# Editing a minibinder against a DUF6471 domain-containing protein

The binder covers a largely nonpolar surface on a DUF6471 domain-containing protein from Alphaproteobacteria. Aromatic and aliphatic side chains from the target's helices form much of this surface, and a loop near the C-terminus runs along its edge.

Target sequence, possibly one domain of the full protein: MNVRDWNSYAKSVLKAEMARRQVNAPELVQKLEELGIEDNARNVANKIARGSFSAAFLFQCLAAMEVKNLHLGED

Starting minibinder, 72 residues: MNKIDFLKLFKEFAEKELDSPKELEEAIKTIKRYRSMAERAGLPKDKIFLTVVIAMLEADLEKAKEEEAANQ

Computed backbone of the complex, before any changes:
């Protein structure tokens, strides 16, 4: 598995949690700012769409949305 | 009930810079410990997610090592 495959998986997880919580990029930026993390909606949307974000960014987004349990296609 | 406390994990790392090899190596150790917990708990989907996170952190570590070497 290469880096592109890992990023694609991480992108899917992040987008799924955003969709489940009905959080769009502007709302995610507001939540990130509440944690002291500066960004903007365009930059956040681009990072997510490209799947080129760091592990740190993934942690920040999931913490900002207060994700307790991942919903990874459980049957 | 065996569950991984992801909120604690995400919050712990959300406030870290994770921009030095030492910090990234420590993060990798922690995530590997969580992956072992997921394996023992029979949580294969959590194990997969944590494996992906480890791979992302390892890529970040290689970048940090390159940057550190360039600054010496």
């Amino acid at each position: 598995m290469n880096v592109r495959d890992w990023n694609s998986y991480a992108k899917s997880v992040l987008k799924a949690e955003m969709a489940r919580r009905q959080v769009n990029a502007p709302e995610l930026v507001q939540k990130l700012e509440e944690l002291g993390i500066e960004d903007n909606a365009r930059n956040v949307a681009n990072k997510i769409a490209r799947g080129s974000f760091s592990a740190a960014f993934l942690f920040q987004c999931l913490a900002a949305m207060e994700v307790k349990n991942l919903h990874l296609g459980e049957d | 009930m065996n569950k991984i406390d992801f909120l604690k994990l995400f919050k712990e790392f959300a406030e870290k810079e994770l921009d030095s090899p030492k910090e990234l190596e420590e993060a990798i150790k922690t995530i590997k410990r969580y992956r072992s917990m997921a394996e023992r708990a029979g949580l294969p989907k959590d194990k997969i997610f944590l494996t992906v996170v480890i791979a992302m952190l390892e890529a970040d570590l290689e970048k940090a090592k390159e940057e550190e070497a360039a600054n010496q």

In the starting design, binder helix 1 lies across target Phe59, Leu62 and Ala63 and reaches the loop from Glu66 to Leu70. Binder helix 3 runs from target Leu72 past Tyr9 and Trp6 to Ala55. All structures and changes in binding described here come from computation, and none has been checked by measurement. Each step applies its edits to the best design so far and is compared with it.

## Step 1: Phe49→Val and Leu57→Ile

With Phe49→Val and Leu57→Ile, both in helix 3, the binder is predicted to bind more weakly than the starting design. Phe49 rests against target Tyr9, Val13, Leu58 and Leu70, whereas valine reaches only Leu70 and Leu72 in the loop. Position 57 trades target Ala55 for Phe59. Valine is probably too short to bridge the target's helices and loop, although either edit could contribute. Neither is kept.

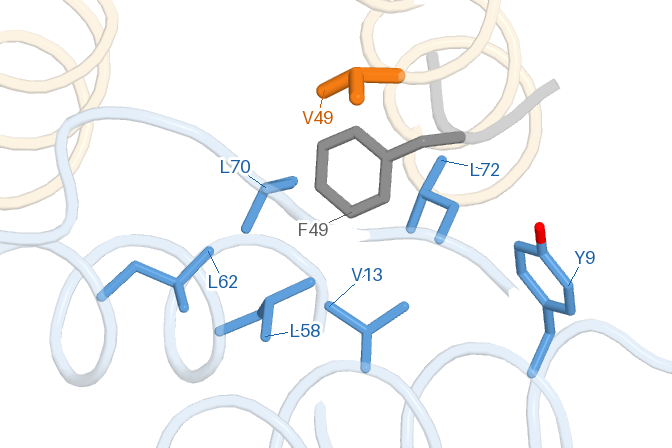
Phe49→Val near target Tyr9, Val13, Leu58 and Leu70, with the old side chain in gray, the new one in orange and target residues in blue. These views use one predicted model apiece and draw its polar contacts as dashes; the description keeps to bonds found in a majority of the models.

## Step 2: Val52→Tyr and Met56→Leu

The variant carrying Val52→Tyr and Met56→Leu underperforms in silico and is dropped. On helix 3, tyrosine meets the same target Trp6 and Tyr9 as valine. Met56 extends to target Ala10, Phe53, Ala55 and Leu58, but leucine touches only Ser54 and Ala55. Methionine's flexible, unbranched chain may enter a nonpolar recess that leucine cannot fill.

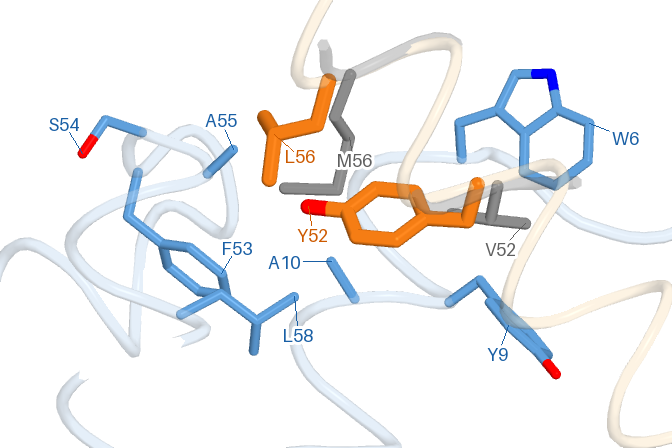
Val52→Tyr and Met56→Leu among target Trp6, Tyr9, Ala10, Phe53, Ala55 and Leu58.

## Step 3: Phe6→Tyr and Ala55→Lys

Together, the binder edits Phe6→Tyr and Ala55→Lys are predicted to boost binding. Position 6 in helix 1 stays against target Leu70, and position 55 in helix 3 stays against target Trp6. Elsewhere, binder Asp46 picks up target Leu72. Lysine's long hydrocarbon stem could cover more of the tryptophan ring, but the unchanged partners leave the cause uncertain. Both edits are carried forward in the best design so far.

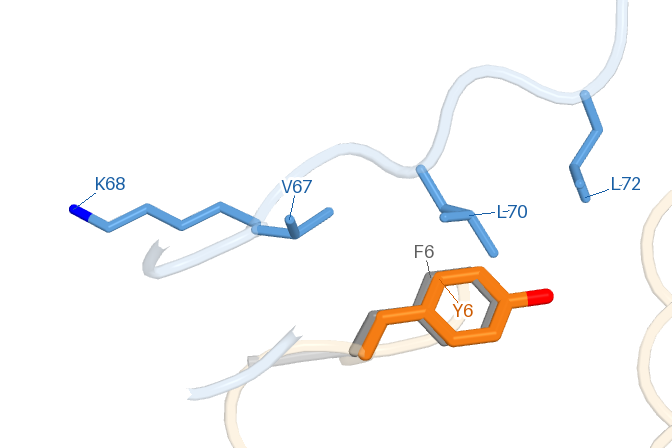
Phe6→Tyr beside target Val67, Lys68, Leu70 and Leu72.

## Step 4: Lys45→Val and Asp60→Tyr

Lys45→Val with Asp60→Tyr is expected to give a weaker binder. At one end of helix 3, valine keeps target Leu72 but loses lysine's hydrogen bond to the Gly73 backbone. Farther along, Asp60's hydrogen bond to the backbone of target Ala55 gives way to one from tyrosine to the Ser54 backbone. Binder Leu18 also leaves target Ala56 and Phe59. A compact carboxylate may suit this backbone site better than a bulky ring. The pair is discarded.

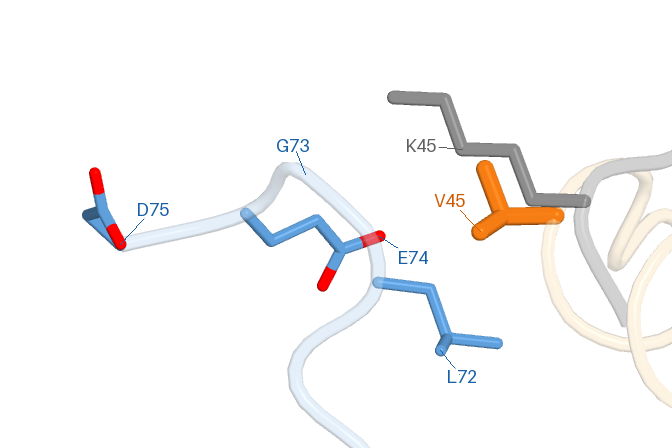
Lys45→Val next to target Leu72, Gly73, Glu74 and Asp75.

## Step 5: Lys3→His and Lys45→Ala

Lys3→His and Lys45→Ala leave predicted binding about the same. Near the binder's N-terminus, either side chain at position 3 only grazes target Asn69. Ala45 retains target Leu72 without the Gly73 hydrogen bond, while binder Tyr6 gains a backbone hydrogen bond with target Lys68. The Gly73 bond therefore seems dispensable, which points toward Asp60→Tyr as the likelier problem in step 4. The best design so far is unchanged.

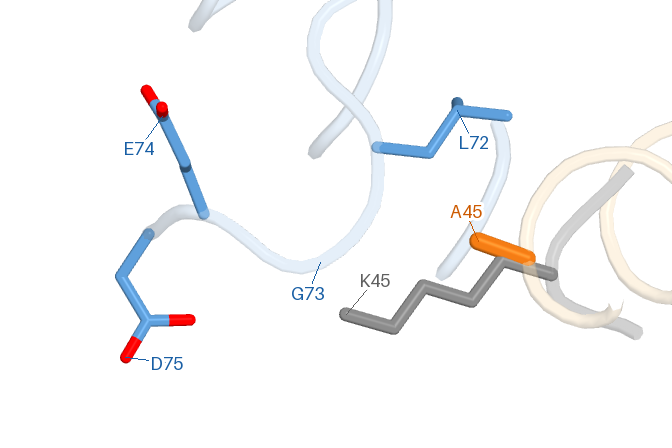
Lys45→Ala alongside the target stretch from Leu72 to Asp75.

## Step 6: Phe10→Met and Asp46→Leu

The combination of Phe10→Met and Asp46→Leu is predicted to diminish binding and is not kept. In helix 1, methionine preserves contact with target Phe59, Leu62 and Ala63 but misses Val67. In helix 3, leucine meets target Leu72 just as aspartate does. Binder Tyr6 shifts from target Leu70 to Lys68 and Asn69, and binder Leu18 loses target Phe59. The cost may lie in this wider loss of nonpolar packing, which cannot be assigned to either edit.

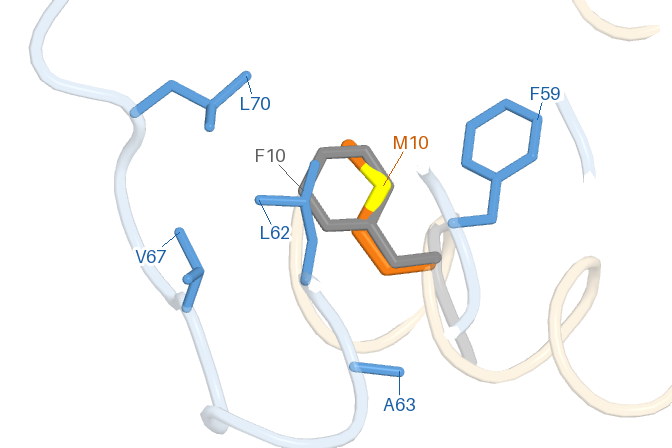
Phe10→Met facing target Phe59, Leu62, Ala63, Val67 and Leu70.

## Step 7: Phe10→Asn and Lys45→Met

A design with Phe10→Asn and Lys45→Met performs about as well in silico as the best design so far. Asparagine holds target Leu62 and Ala63 while giving up Phe59 and Val67, and Met45 touches only target Leu72. Neighbours may compensate, since binder Leu9 now reaches target Phe59 and binder Leu7 forms a backbone hydrogen bond with target Val67. A ring at position 10 appears not to be essential, but neither edit is adopted.

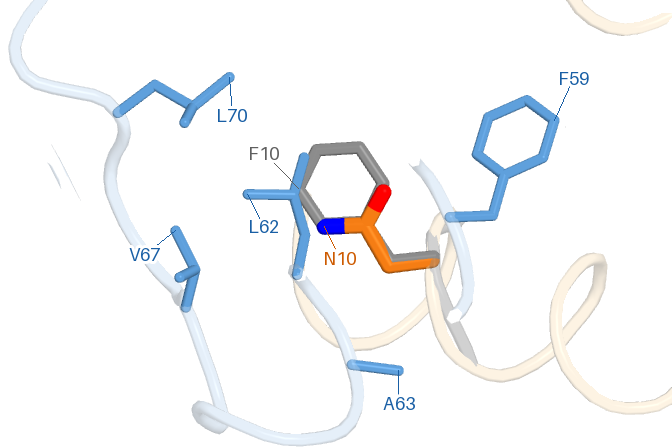
Phe10→Asn with target Phe59, Leu62, Ala63 and Val67.

## Step 8: Leu18→Val and Phe49→Val

After Leu18→Val and Phe49→Val, the design is predicted to bind far more weakly. Leu18, in the loop following helix 1, lies against target Ala56 and Phe59, where the shorter valine makes no lasting contact. Val49 again reaches target Leu70 and Leu72 but not Tyr9 or Val13. Shortening nonpolar side chains at separate parts of the interface plausibly explains the large drop. Both edits are rejected.

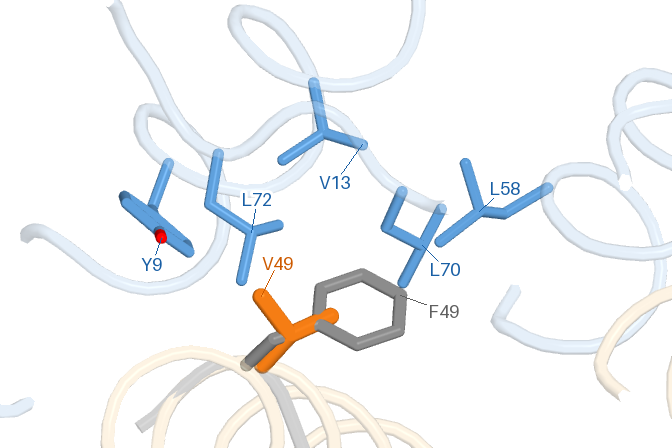
Phe49→Val amid target Tyr9, Val13, Leu58, Leu70 and Leu72.

## Step 9: Lys45→Thr and Val52→Lys

Introducing Lys45→Thr and Val52→Lys yields a variant that underperforms in silico. Threonine keeps target Leu72 and loses Gly73, as alanine and methionine do in variants with little predicted change. Suspicion thus falls on Lys52. It still contacts target Trp6 and Tyr9, but may bury a charge where a small nonpolar group fits more easily. Neither edit goes forward.

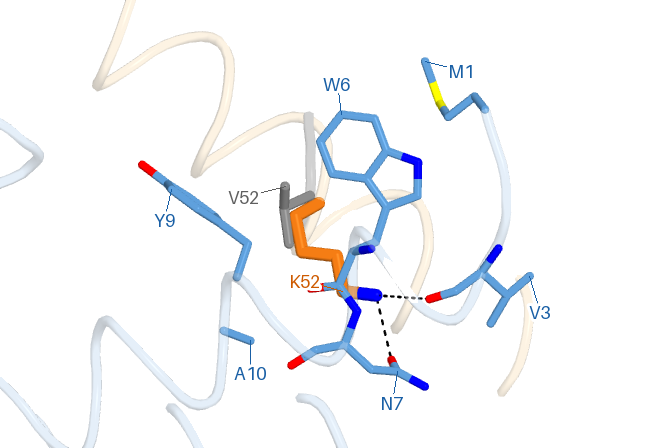
Val52→Lys near target Trp6, Asn7, Tyr9 and Ala10.

## Step 10: Leu7→Met and Ile48→Leu

Leu7→Met plus Ile48→Leu makes little difference to computed binding. In helix 1, Leu7 spans target Glu66, Val67 and Lys68, while methionine meets only Lys68. In helix 3, leucine takes over isoleucine's contact with target Tyr9. Both positions seem to accept a similar nonpolar side chain, and the existing residues stay.

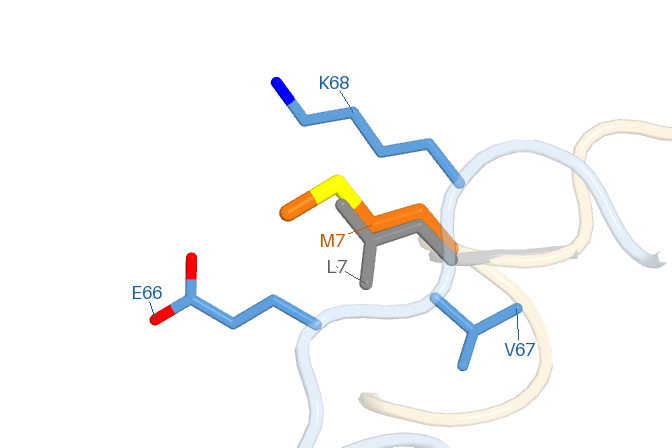
Leu7→Met beside target Glu66, Val67 and Lys68.

## Step 11: Ala14→Leu and Ile48→Trp

With Ala14→Leu and Ile48→Trp, the design is expected to bind about as tightly as before. Leu14 in helix 1 adds target Leu35 and Ala63 to the existing Gln60 contact, and Trp48 reaches target Met1 as well as Tyr9. Meanwhile, binder Leu7 and Phe10 both lose target Val67. Gains at the rim may be offset by looser packing elsewhere, and the larger side chains are not retained.

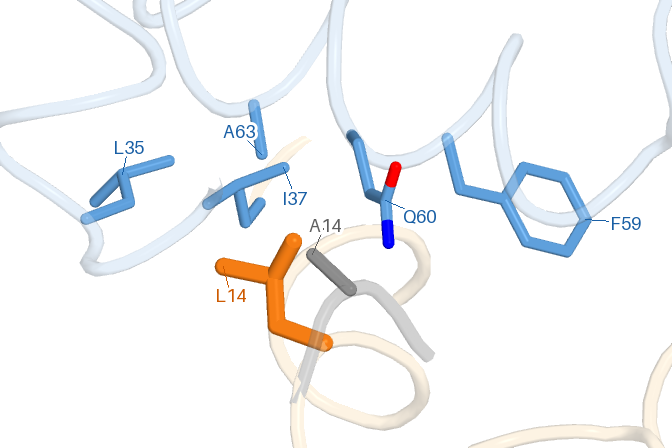
Ala14→Leu among target Leu35, Ile37, Phe59, Gln60 and Ala63.

## Step 12: Asp46→Tyr and Lys55→Ile

A weaker binder is expected from Asp46→Tyr and Lys55→Ile. Tyr46 keeps target Leu72, settles against Leu70 and hydrogen-bonds to the Leu70 backbone. Ile55 remains on target Trp6. However, binder Tyr6 loses target Leu70 and binder Leu18 loses target Phe59. The same losses accompany Asp46→Leu in step 6, suggesting that a larger, less polar residue here disturbs how the binder sits. The edits are set aside.

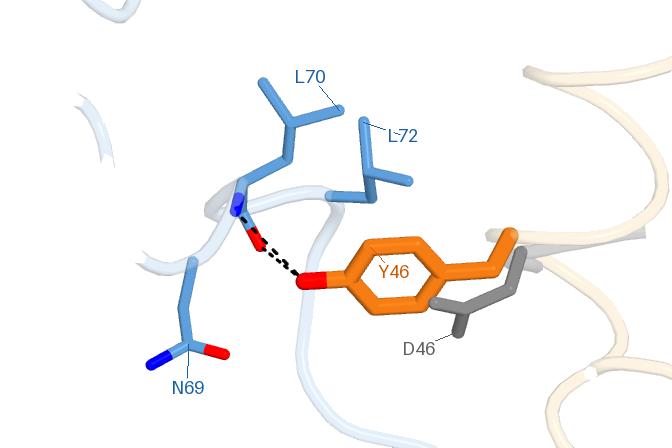
Asp46→Tyr next to target Asn69, Leu70 and Leu72.

## Step 13: Tyr6→His and Phe10→Lys

Tyr6→His and Phe10→Lys are predicted to diminish binding sharply, and both are dropped. The variant cannot be placed reliably on the target, so its contacts are unknown. The replaced rings of helix 1 cover target Leu70, Phe59, Leu62, Ala63 and Val67. Since the variant with neutral Asn10 holds up, the trouble may be a charge on this nonpolar patch, the simultaneous loss of Tyr6, or both.

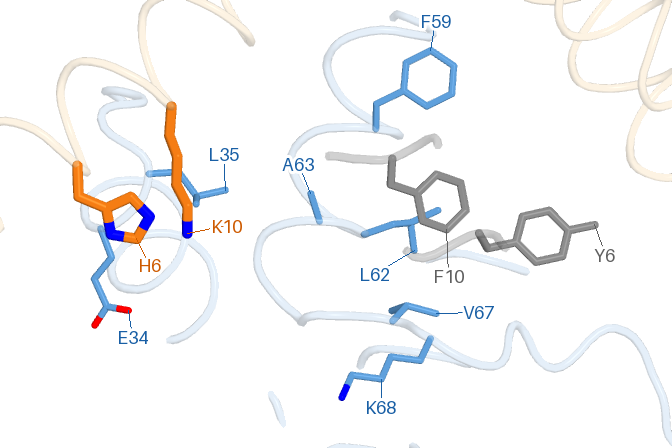
Tyr6→His and Phe10→Lys, laid onto the earlier design's pose, near target Phe59, Leu62, Ala63, Val67 and Lys68.

## Step 14: Lys45→Tyr and Phe49→Ile

The design bearing Lys45→Tyr and Phe49→Ile underperforms by a wide margin in silico. Tyr45 hydrogen-bonds to the backbone of target Gly73, but both it and binder Asp46 lose target Leu72. Ile49 keeps target Tyr9, Leu70 and Leu72 yet misses Val13, as valine does. A branched aliphatic chain probably cannot fill the space of the phenyl ring, though Tyr45 may add to the penalty. Neither edit is kept.

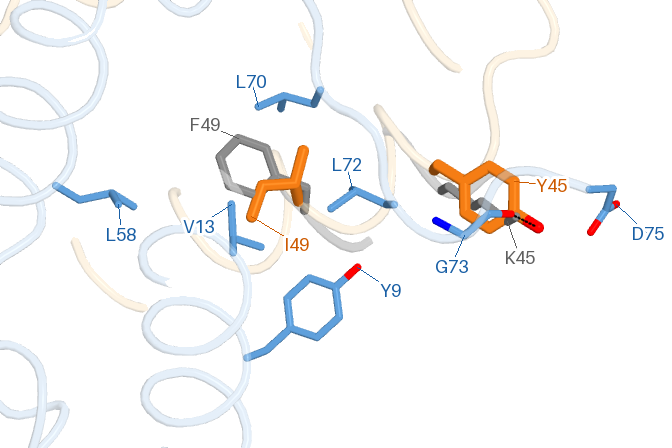
Lys45→Tyr and Phe49→Ile with target Tyr9, Val13, Leu70, Leu72 and Gly73.

## Step 15: Lys3→Arg and Phe13→Gln

With Lys3→Arg and Phe13→Gln, the binder is predicted to bind more tightly. Where lysine merely brushes target Asn69, arginine forms a hydrogen bond, perhaps helped by its longer reach. Gln13 in helix 1 stays against target Phe59, which now also meets binder Ala14 and, from helix 2, Ile31. Binder Leu7 gains a backbone hydrogen bond with target Val67. The benefit could come from the new hydrogen bonds, closer packing around Phe59, or both. This becomes the best design so far.

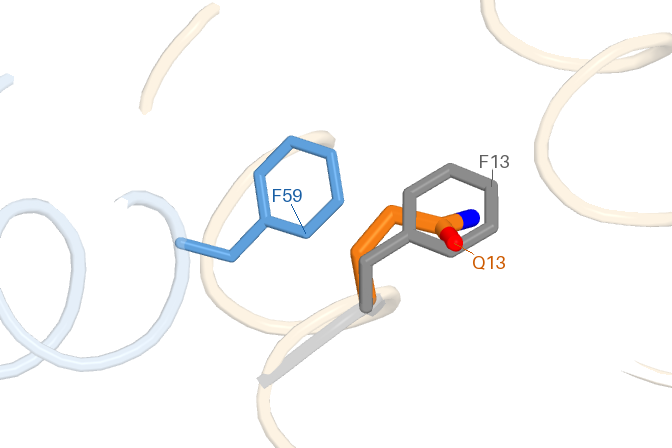
Phe13→Gln beside target Phe59.

## Step 16: Leu7→Glu and Ser20→Thr

Predicted binding is essentially unchanged by Leu7→Glu and Ser20→Thr. Glutamate keeps target Lys68 but loses Glu66 and Val67, including the backbone hydrogen bond. Loop position 20 has no consistent target contact with either side chain. Binder Phe10 gains target Leu70, and this, or the negative charge near Lys68, may balance the losses. The edits are not adopted.

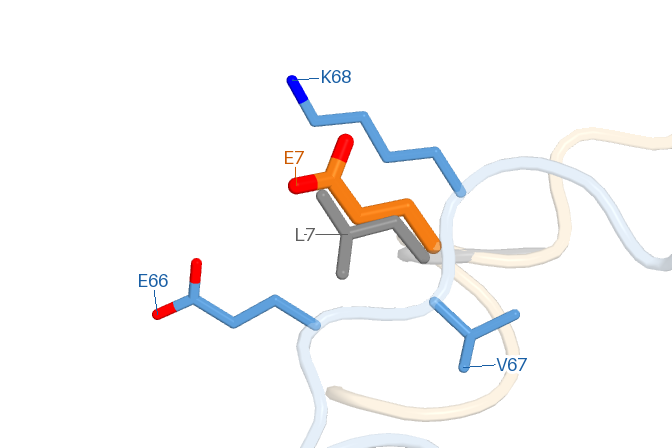
Leu7→Glu alongside target Glu66, Val67 and Lys68.

## Final design: Lys3→Arg, Phe6→Tyr, Phe13→Gln and Ala55→Lys

The best design overall comes from step 15 and includes the edits of step 3. It far outperforms the starting design in silico, and its interface is modelled with confidence. In that model, binder Lys45 forms a salt bridge with target Glu74.

Final sequence: MNRIDYLKLFKEQAEKELDSPKELEEAIKTIKRYRSMAERAGLPKDKIFLTVVIKMLEADLEKAKEEEAANQ

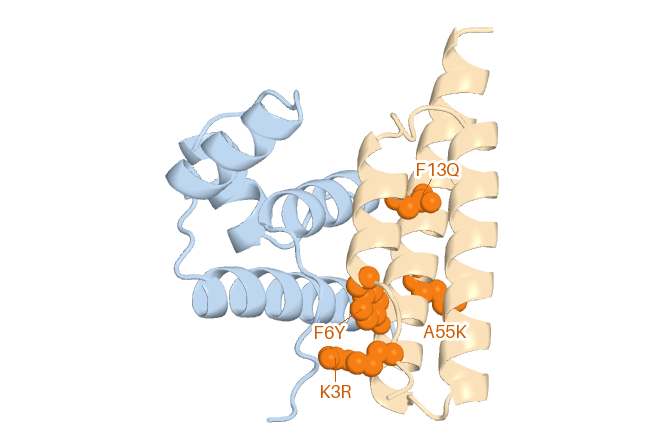
The whole final complex, with the target in pale blue, the binder in pale orange and the side chains that differ from the start as orange spheres.

## What this target wants from a binder

The predictions favor a well-fitted nonpolar face on helix 3, although the paired edits make each residue's role an inference. The strongest case is for a large aromatic at binder position 49, bridging target Tyr9 and Val13 to Leu70 and Leu72. They also favor compact Val52 against target Trp6 and Tyr9, flexible Met56 reaching target Phe53 and Leu58, and Asp60 bonded to the backbone of target Ala55.

Elsewhere, binder Phe10, Ala14, Leu18 and Ile31 gather around target Phe59. The favored edit pairs place Tyr6 on target Leu70 with Lys55 on target Trp6, and hydrogen-bonding Arg3 at target Asn69 with Gln13 on target Phe59. Binder positions 7, 14, 45 and 48 accept some variation without predicted gain, and position 10 can accommodate neutral asparagine.

On the binder, the predictions argue against shrinking Phe49 or Leu18, branching Met56, enlarging Asp46, Val52 or Asp60, and putting lysine at position 10 or 52. They favor preserving the central nonpolar packing over adding contacts that displace it.